Designing a minibinder against FlgN

The helical binding site on FlgN, a protein from Bacteriovoracales, posed a problem of mixed chemistry. Its leucines, valines and phenylalanines lay among arginines and aspartates, so a binder had to cover greasy patches while offering polar partners to the charges beside them.

Target sequence: MNDKLAQLIMRHIDLIDGANRLTNSILNAAKKGDVDTLVNDSDNRDRLISVLDRFQKFVEEEIGNIKSNEVSKELVDILKTWSYEVSAWASKTDEIDQQTLQLLEAQKEETTKEIATIFKSRQQFSGYNLNNLKK

Starting binder, 66 residues: SRKPDKAIVAKLEKIIEEIKAEGDSEENQELVEALLEYIYPEEYGESSESKGDYQESFSAEVKSYL

Structure prediction before any mutation:
């Protein structure tokens, strides 16, 4: 078994775990209206994903270096596990991120409706009050 | 401020120490640098951060709703 490749894969999966923690934190922050955490963890996750991309490129390079006489059942099982973990992470992250964005869109729409209602009420009241104040 | 999660930082510091113990190959240096850029973005990632054209990043999309 290629120890270098196995170590890169384990580290890549460990980093994915960190990204998953941030993905969940981001959704929770959106639910709470915690803007500071929402911005902080989103920025940090974007930067962690950049690290994941660099590690993934090295994993892929090491996979490309595998010679036919080095392929074993253990190696195949490791690569299948890695492929599954990456795919599951991407799929679950998309699902959770869509929930986060739907929450933020709904919150923005509600705020916009409240502002519009206030302006409509003020326009009606201002027209009435302005005429009275000129006296 | 953009403070990384302490549990994630601890995980990355452990990985850095393991990679450094393996040797100073060009590959290992690049991986350590990427990890350090995450932990210390102001010190290690200052120049690379400003060069990105990541207009469709998730963080940017989040901020568009705020």
């Amino acid at each position: 078994m290629n120890d270098k490749l196995a170590q890169l894969i384990m580290r890549h999966i460990d980093l994915i775990d960190g990204a998953n923690r941030l993905t969940n934190s981001i959704l929770n922050a959106a639910k709470k209206g915690d803007v500071d955490t929402l911005v902080n963890d989103s920025d940090n996750r974007d930067r962690l994903i950049s690290v994941l991309d660099r590690f993934q490129k090295f994993v892929e390079e090491e996979i490309g270096n595998i010679k036919s006489n080095e392929v074993s059942k253990e190696l195949v099982d490791i690569l299948k596990t890695w492929s599954y973990e990456v795919s599951a992470w991407a799929s679950k992250t998309d699902e959770i991120d869509q929930q986060t964005l739907q929450l933020l869109e709904a919150q923005k729409e509600e705020t916009t409706k409240e502002i519009a209602t206030i302006f409509k009420s003020r326009q009606q009241f201002s027209g009435y009050n302005l005429n009275n104040l000129k006296k | 401020s953009r403070k990384p999660d302490k549990a994630i930082v601890a995980k990355l510091e452990k990985i850095i120490e393991e990679i450094k113990a393996e040797g100073d190959s060009e590959e290992n240096q690049e991986l350590v640098e990427a990890l350090l850029e995450y932990i210390y973005p102001e010190e290690y990632g200052e120049s690379s951060e400003s060069k990105g054209d990541y207009q469709e990043s998730f963080s940017a999309e989040v901020k568009s709703y705020l």

Residues below belong to the binder unless marked as the target's. Initially, binder helices 1 and 2 covered a patch around target Leu15, Leu48 and Phe55, while helix 4 covered another around target Leu38, Leu101 and Leu104. Each round applied substitutions to the best design so far, called the working design. All structures and binding effects came from computation rather than measurement.

1. For the Tyr38Leu+Ser59Gln variant, the predicted strength of binding shrank sharply. Tyr38 in helix 2 had rested against target Asn44, Arg47 and Leu48, and Ser59 in helix 4 had hydrogen-bonded to target Asp43. The variant could not be placed reliably, leaving the cause unresolved, and the starting design was retained.

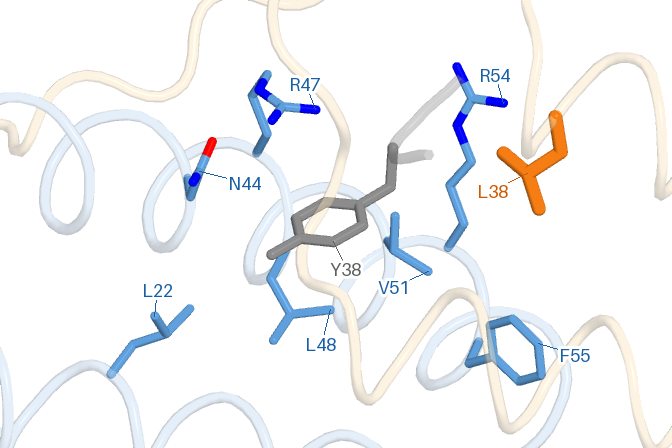
Tyr38Leu near target Asn44, Arg47 and Leu48, with the old side chain gray, the new one orange and target residues blue. These views use one predicted model apiece and draw its polar contacts as dashes; the description keeps to bonds found in a majority of the models.

2. Relative to the working design, Glu26Pro+Lys51Arg+Glu61Leu strengthened the predicted association and was carried forward. Positions 26 and 51 had no lasting target contact before or after, and position 61 in helix 4 lost its contact with target Leu101. Glu27 gave up a salt bridge to target Lys4 but also escaped the like charge of target Glu62. These contacts did not clearly explain the gain.

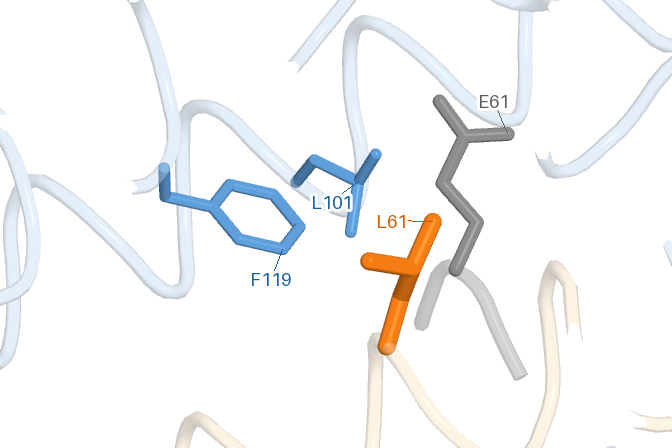
Glu61Leu with target Leu101 and Phe119.

3. Upon Asp5Tyr+Glu30Arg+Ser59Glu, the complex was predicted to form far less readily. The binder sat differently, without the salt bridge from loop residue Asp5 to target Arg21 or the contact from Glu30 to target Phe58, and Tyr5 met target Lys135 instead. Glu59 found no partner, plausibly because target Asp43 and Asp46 repelled it.

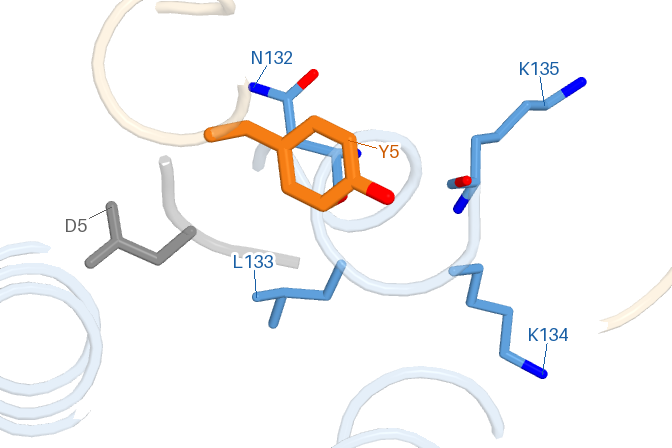
Asp5Tyr, superimposed, with target Lys134 and Lys135.

4. The computed effect of Asp5Trp+Tyr38Glu+Ser59Ala on affinity was strongly detrimental. No dependable arrangement emerged. The substitutions removed the charge that had paired with target Arg21, the ring that had covered target Leu48 and the hydroxyl that had bonded to target Asp43, any of which could have mattered.

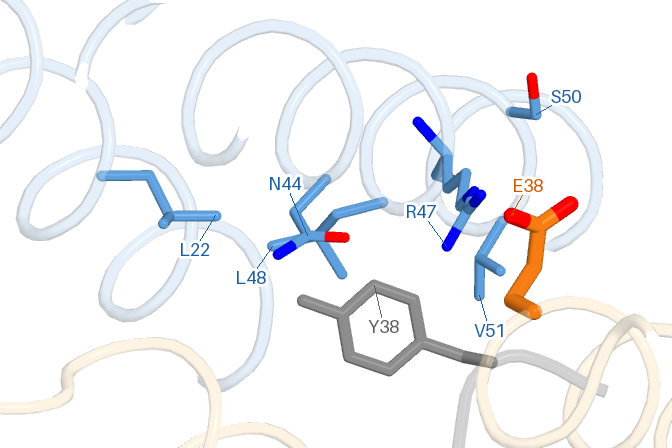
Tyr38Glu with target Asn44, Arg47 and Leu48.

5. With Leu35Ile+Tyr65Leu+Leu66Pro, binding was expected to fall well below that of the working design. Leu35 had touched target Phe55, while Tyr65 and Leu66 at the chain's end had covered target Leu101, Leu104, Val35 and Leu38. The new placement was uncertain, but losing the ring and introducing proline may have spoiled that hydrophobic cover.

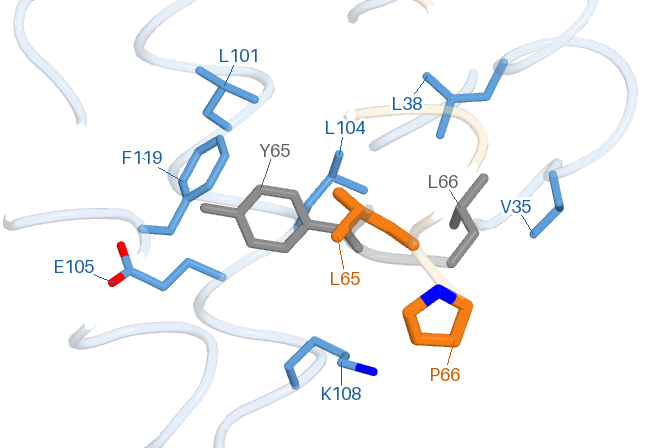
Tyr65Leu+Leu66Pro, superimposed, with target Val35, Leu38, Leu101 and Leu104.

6. For Ile15Val+Leu66Val, modelled binding strength dropped steeply. Ile15 in helix 1 had lain against target Arg11 and Leu15, whereas Val15 met target Gly64 in a different binding arrangement. Val66 still reached target Val35 but not target Leu38. Both side chains remained hydrophobic, suggesting that reach or shape mattered too.

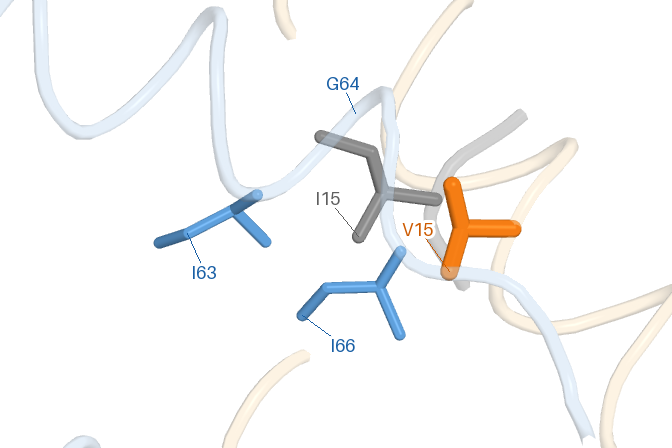
Ile15Val, superimposed, with target Ile63, Gly64 and Ile66.

7. Compared with the working design, Ala34Leu+Ser57Asp+Tyr65Arg greatly weakened the predicted association. Position 34 stayed against target Arg54, and loop position 57 had no consistent partner in either model. Arg65 lost the tyrosine's contacts with target Leu101, Leu104 and Glu105, and neighbouring Leu66 also let go. A flexible cation was probably a poor replacement for a ring lying across leucines.

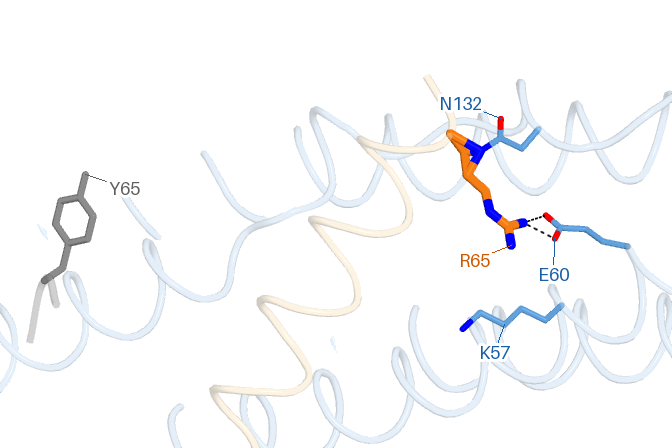
Tyr65Arg, superimposed, with target Lys57, Glu60 and Asn132.

8. After Lys11Tyr+Leu12Lys+Gln55Arg, the modelled complex formed much less readily. In helix 1, Lys11 had paired with target Asp17 and Leu12 had touched target Leu15, while Gln55 had no regular partner. No trustworthy structure resulted, although removing a salt bridge and putting a charge against leucine were both plausible costs.

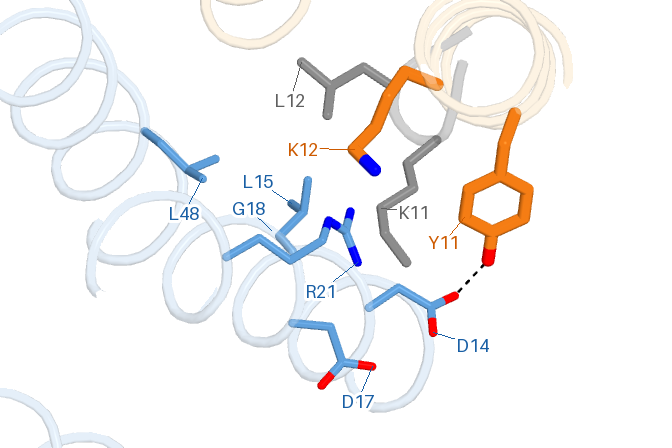
Lys11Tyr+Leu12Lys with target Asp14, Leu15 and Asp17.

9. The predicted effect of Leu31Trp+Asp53Gln+Ser59Phe on affinity was severely harmful. Leu31 had nestled against target Phe55 and Phe58, and Ser59 against target Ser42, while Asp53 had made no persistent contact. Large rings may have overcrowded these spots, but the variant's position was too uncertain to tell.

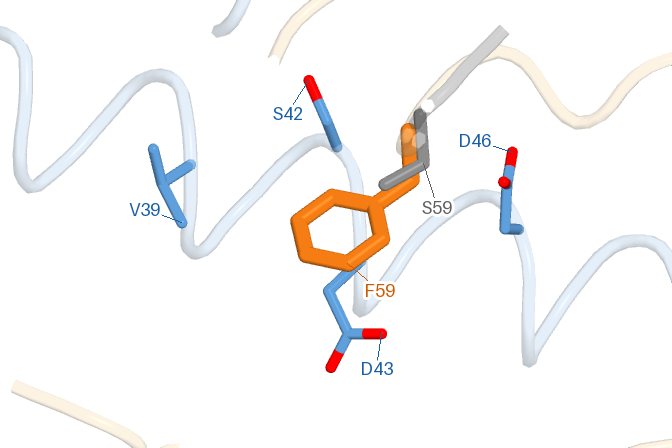
Ser59Phe with target Ser42, Asp43 and Asp46.

10. Once Pro4Val+Leu31Ile+Glu37Arg was introduced, binding was expected to decrease greatly. Pro4 had only grazed the target, and Glu37 had formed a backbone hydrogen bond with target Arg47. Arg37 may have repelled that arginine, or Ile31, which branches nearer the backbone, may have fitted the target's phenylalanines poorly. There was no reliable model to distinguish these possibilities.

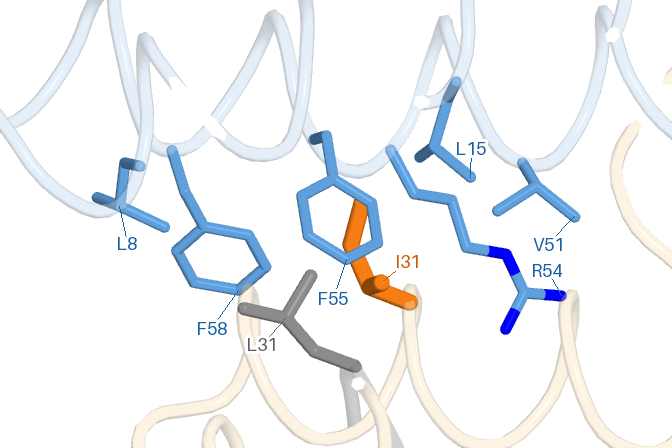
Leu31Ile, superimposed, with target Phe55 and Phe58.

11. For Leu35Trp+Glu37Gln+Leu61Tyr, computed binding strength fell a long way. The binder took up no well-defined position. Leu61 had lacked a stable contact and Glu37 had offered a backbone hydrogen bond, so crowding by Trp35, where leucine had met target Phe55, was a reasonable but unproven explanation.

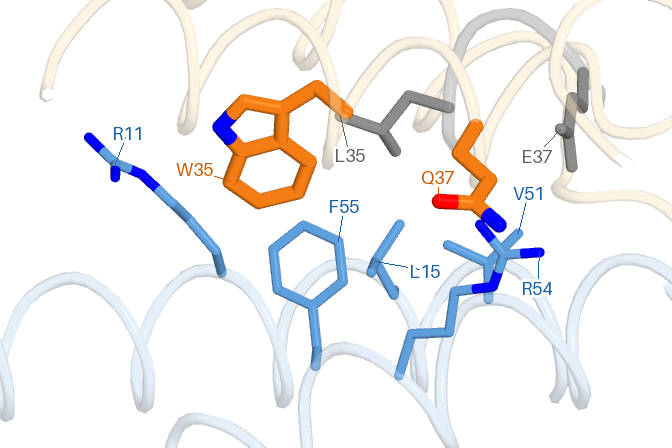
Leu35Trp+Glu37Gln, superimposed, with target Leu15, Val51 and Phe55.

12. Relative to the working design, Ser57Glu+Tyr65Thr severely weakened the modelled association. Position 57 remained unengaged, while Thr65 merely brushed target Ile115 instead of covering target Leu101 and Leu104. The binder shifted, and Ser59 lost its hydrogen bond to target Asp43. This again suggested that the tyrosine ring helped seat helix 4.

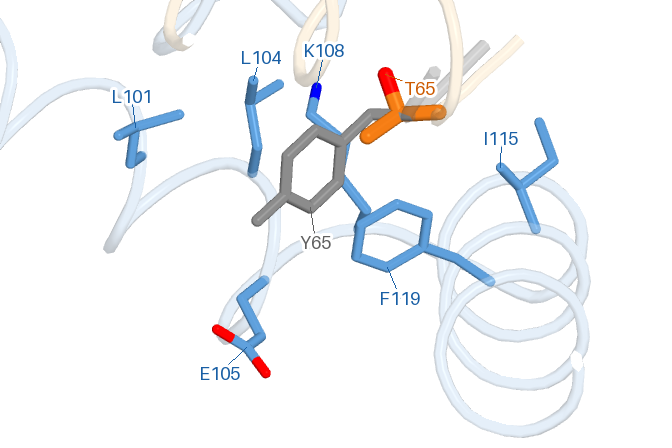
Tyr65Thr with target Leu101, Leu104 and Ile115.

13. Upon Leu12Ala+Tyr38Leu, the complex was predicted to form more readily, and this variant became the working design. Ala12 gave up contact with target Leu15. Binder Leu38 kept target Arg47 and Leu48 as neighbours and exchanged polar target Asn44 for nonpolar target Val51, a natural partner for leucine. Ser1 gained hydrogen bonds to target Asn40 and Asp43. Since round 1 also contained Tyr38Leu, either Ser59Gln probably caused that loss or the leucine needed its new sequence context.

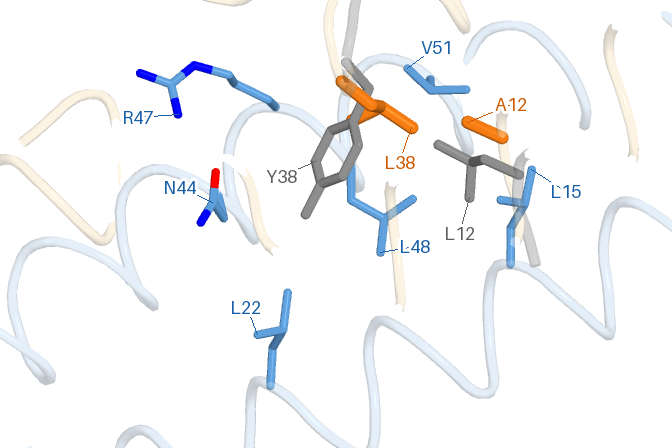
Leu12Ala+Tyr38Leu with target Leu15, Arg47, Leu48 and Val51.

14. The expected effect of Arg2His+Leu35His on affinity was highly detrimental. His2 settled against target Asp43, and Ser1 lost its hydrogen bonds. His35 still touched target Phe55 but traded target Leu15 for target Val51. A polar ring may have suited this greasy patch less well than leucine.

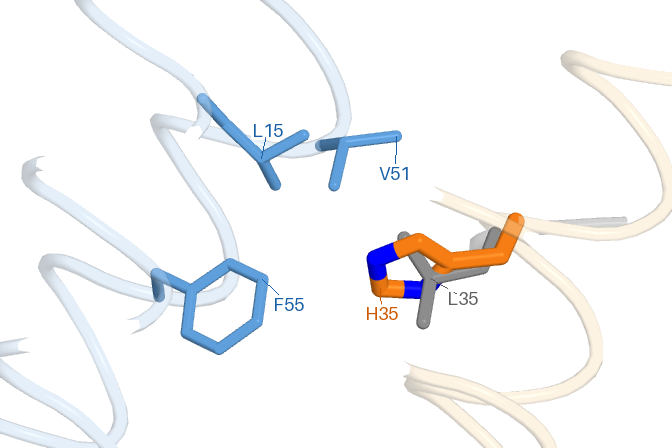
Leu35His with target Leu15, Val51 and Phe55.

15. With Lys3Ala+Ile15Gln, binding was expected to stay about level, and the working design was unchanged. Ala3 preserved the backbone hydrogen bonds to target Asn40 and Asn44. Gln15 lay against target Arg11 and Leu15 as isoleucine had, adding a hydrogen bond to that arginine's backbone. Ser1 again lost its bonds, suggesting that they were dispensable or could be compensated for.

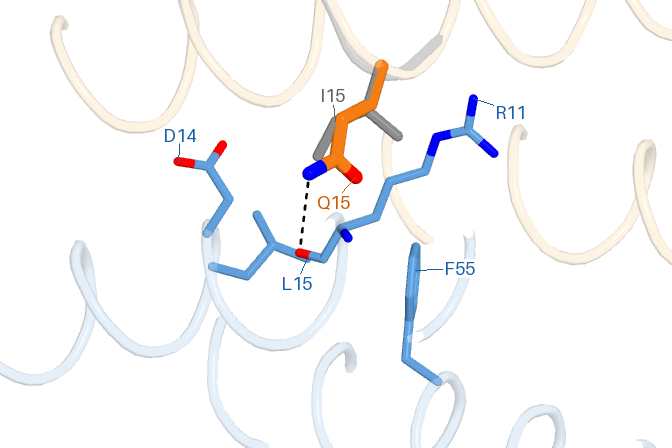
Ile15Gln with target Arg11, Asp14 and Leu15.

16. For Asp5His+Glu22His+Pro41Asp, predicted binding strength shrank drastically. The binder adopted another arrangement, losing the salt bridges from Asp5 to target Arg21 and from Glu22 to target Arg11. Asp41 in helix 3 also lost the proline's contact with target Arg47. Histidine, mostly uncharged, probably could not stand in for the acids.

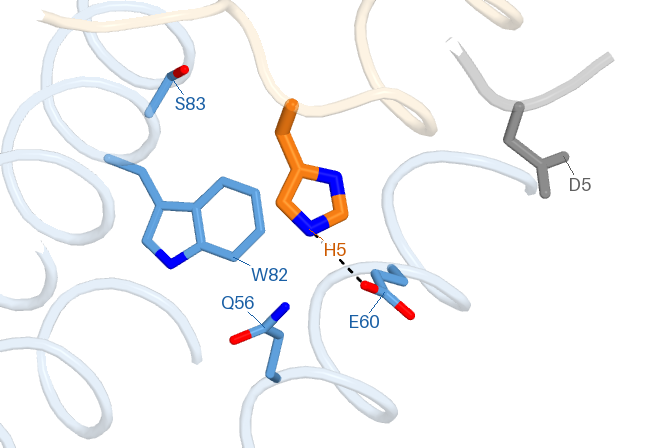
Asp5His, superimposed, with target Trp82 and Ser83.

17. Against the working design, Ile15Met+Leu38Tyr weakened the computed association. Met15 kept the isoleucine's neighbours and added target Asp14. Tyr38 recovered target Asn44 and the backbone hydrogen bond to target Arg47 but left target Val51. The result was consistent with a preference for leucine in this design, although Met15 could have contributed.

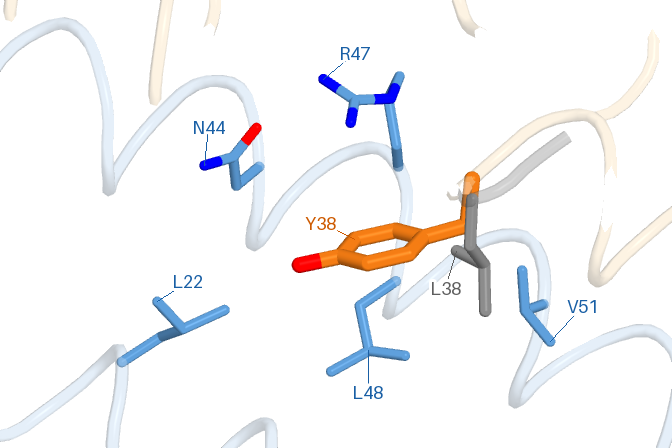
Leu38Tyr with target Asn44, Arg47, Leu48 and Val51.

18. Upon Asp5Ser+Ile8Glu+Lys63Leu, the modelled complex formed far less readily. Ser5 lost the salt bridge to target Arg21, and Leu63 kept target Val39 but could not pair with target Asp43. Ile8 in helix 1 had covered target Gly18 and Leu48, whereas Glu8 scarcely reached that leucine. Both charge pairing and hydrophobic cover appeared to suffer.

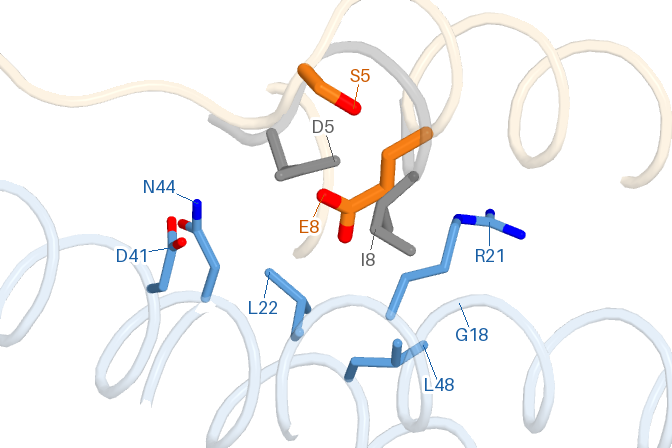
Asp5Ser+Ile8Glu with target Gly18, Arg21 and Leu48.

The best design overall came from round 13 and carried Leu12Ala+Glu26Pro+Tyr38Leu+Lys51Arg+Glu61Leu. It was predicted to bind far better than the starting design, with a confidently modelled interface in which Leu61 rested on target Leu101.

Final sequence: SRKPDKAIVAKAEKIIEEIKAEGDSPENQELVEALLELIYPEEYGESSESRGDYQESFSALVKSYL

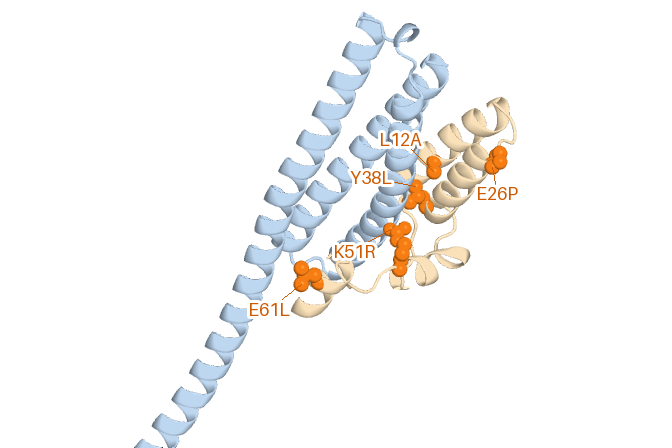
The whole final complex, with the target pale blue, the binder pale orange and side chains that differ from the start as orange spheres.

The predictions favored closely fitted hydrophobic cover on both patches. On the first, binder Ile8, Leu31, Leu35 and Leu38 met target Leu15, Leu48, Val51, Phe55 and Phe58. Nearby, position 12 accepted alanine, and position 15 accepted glutamine as well as isoleucine. On the second, binder Phe58, Val62, Tyr65 and Leu66 covered target Val35, Leu38, Leu101 and Leu104, and every variant lacking the ring at position 65 fared much worse.

Around these patches, the predictions favored complementary polar groups: acids at binder positions 5, 18 and 22 for target Arg21 and Arg11, lysines at 11 and 63 for target Asp14, Asp17 and Asp43, and a small hydrogen-bonding serine at 59. They disfavored variants that removed these partners, put charges on the greasy surfaces, or changed the shape of the leucines at 31 and 35. Because every round combined substitutions, each preference at a single position remained an inference.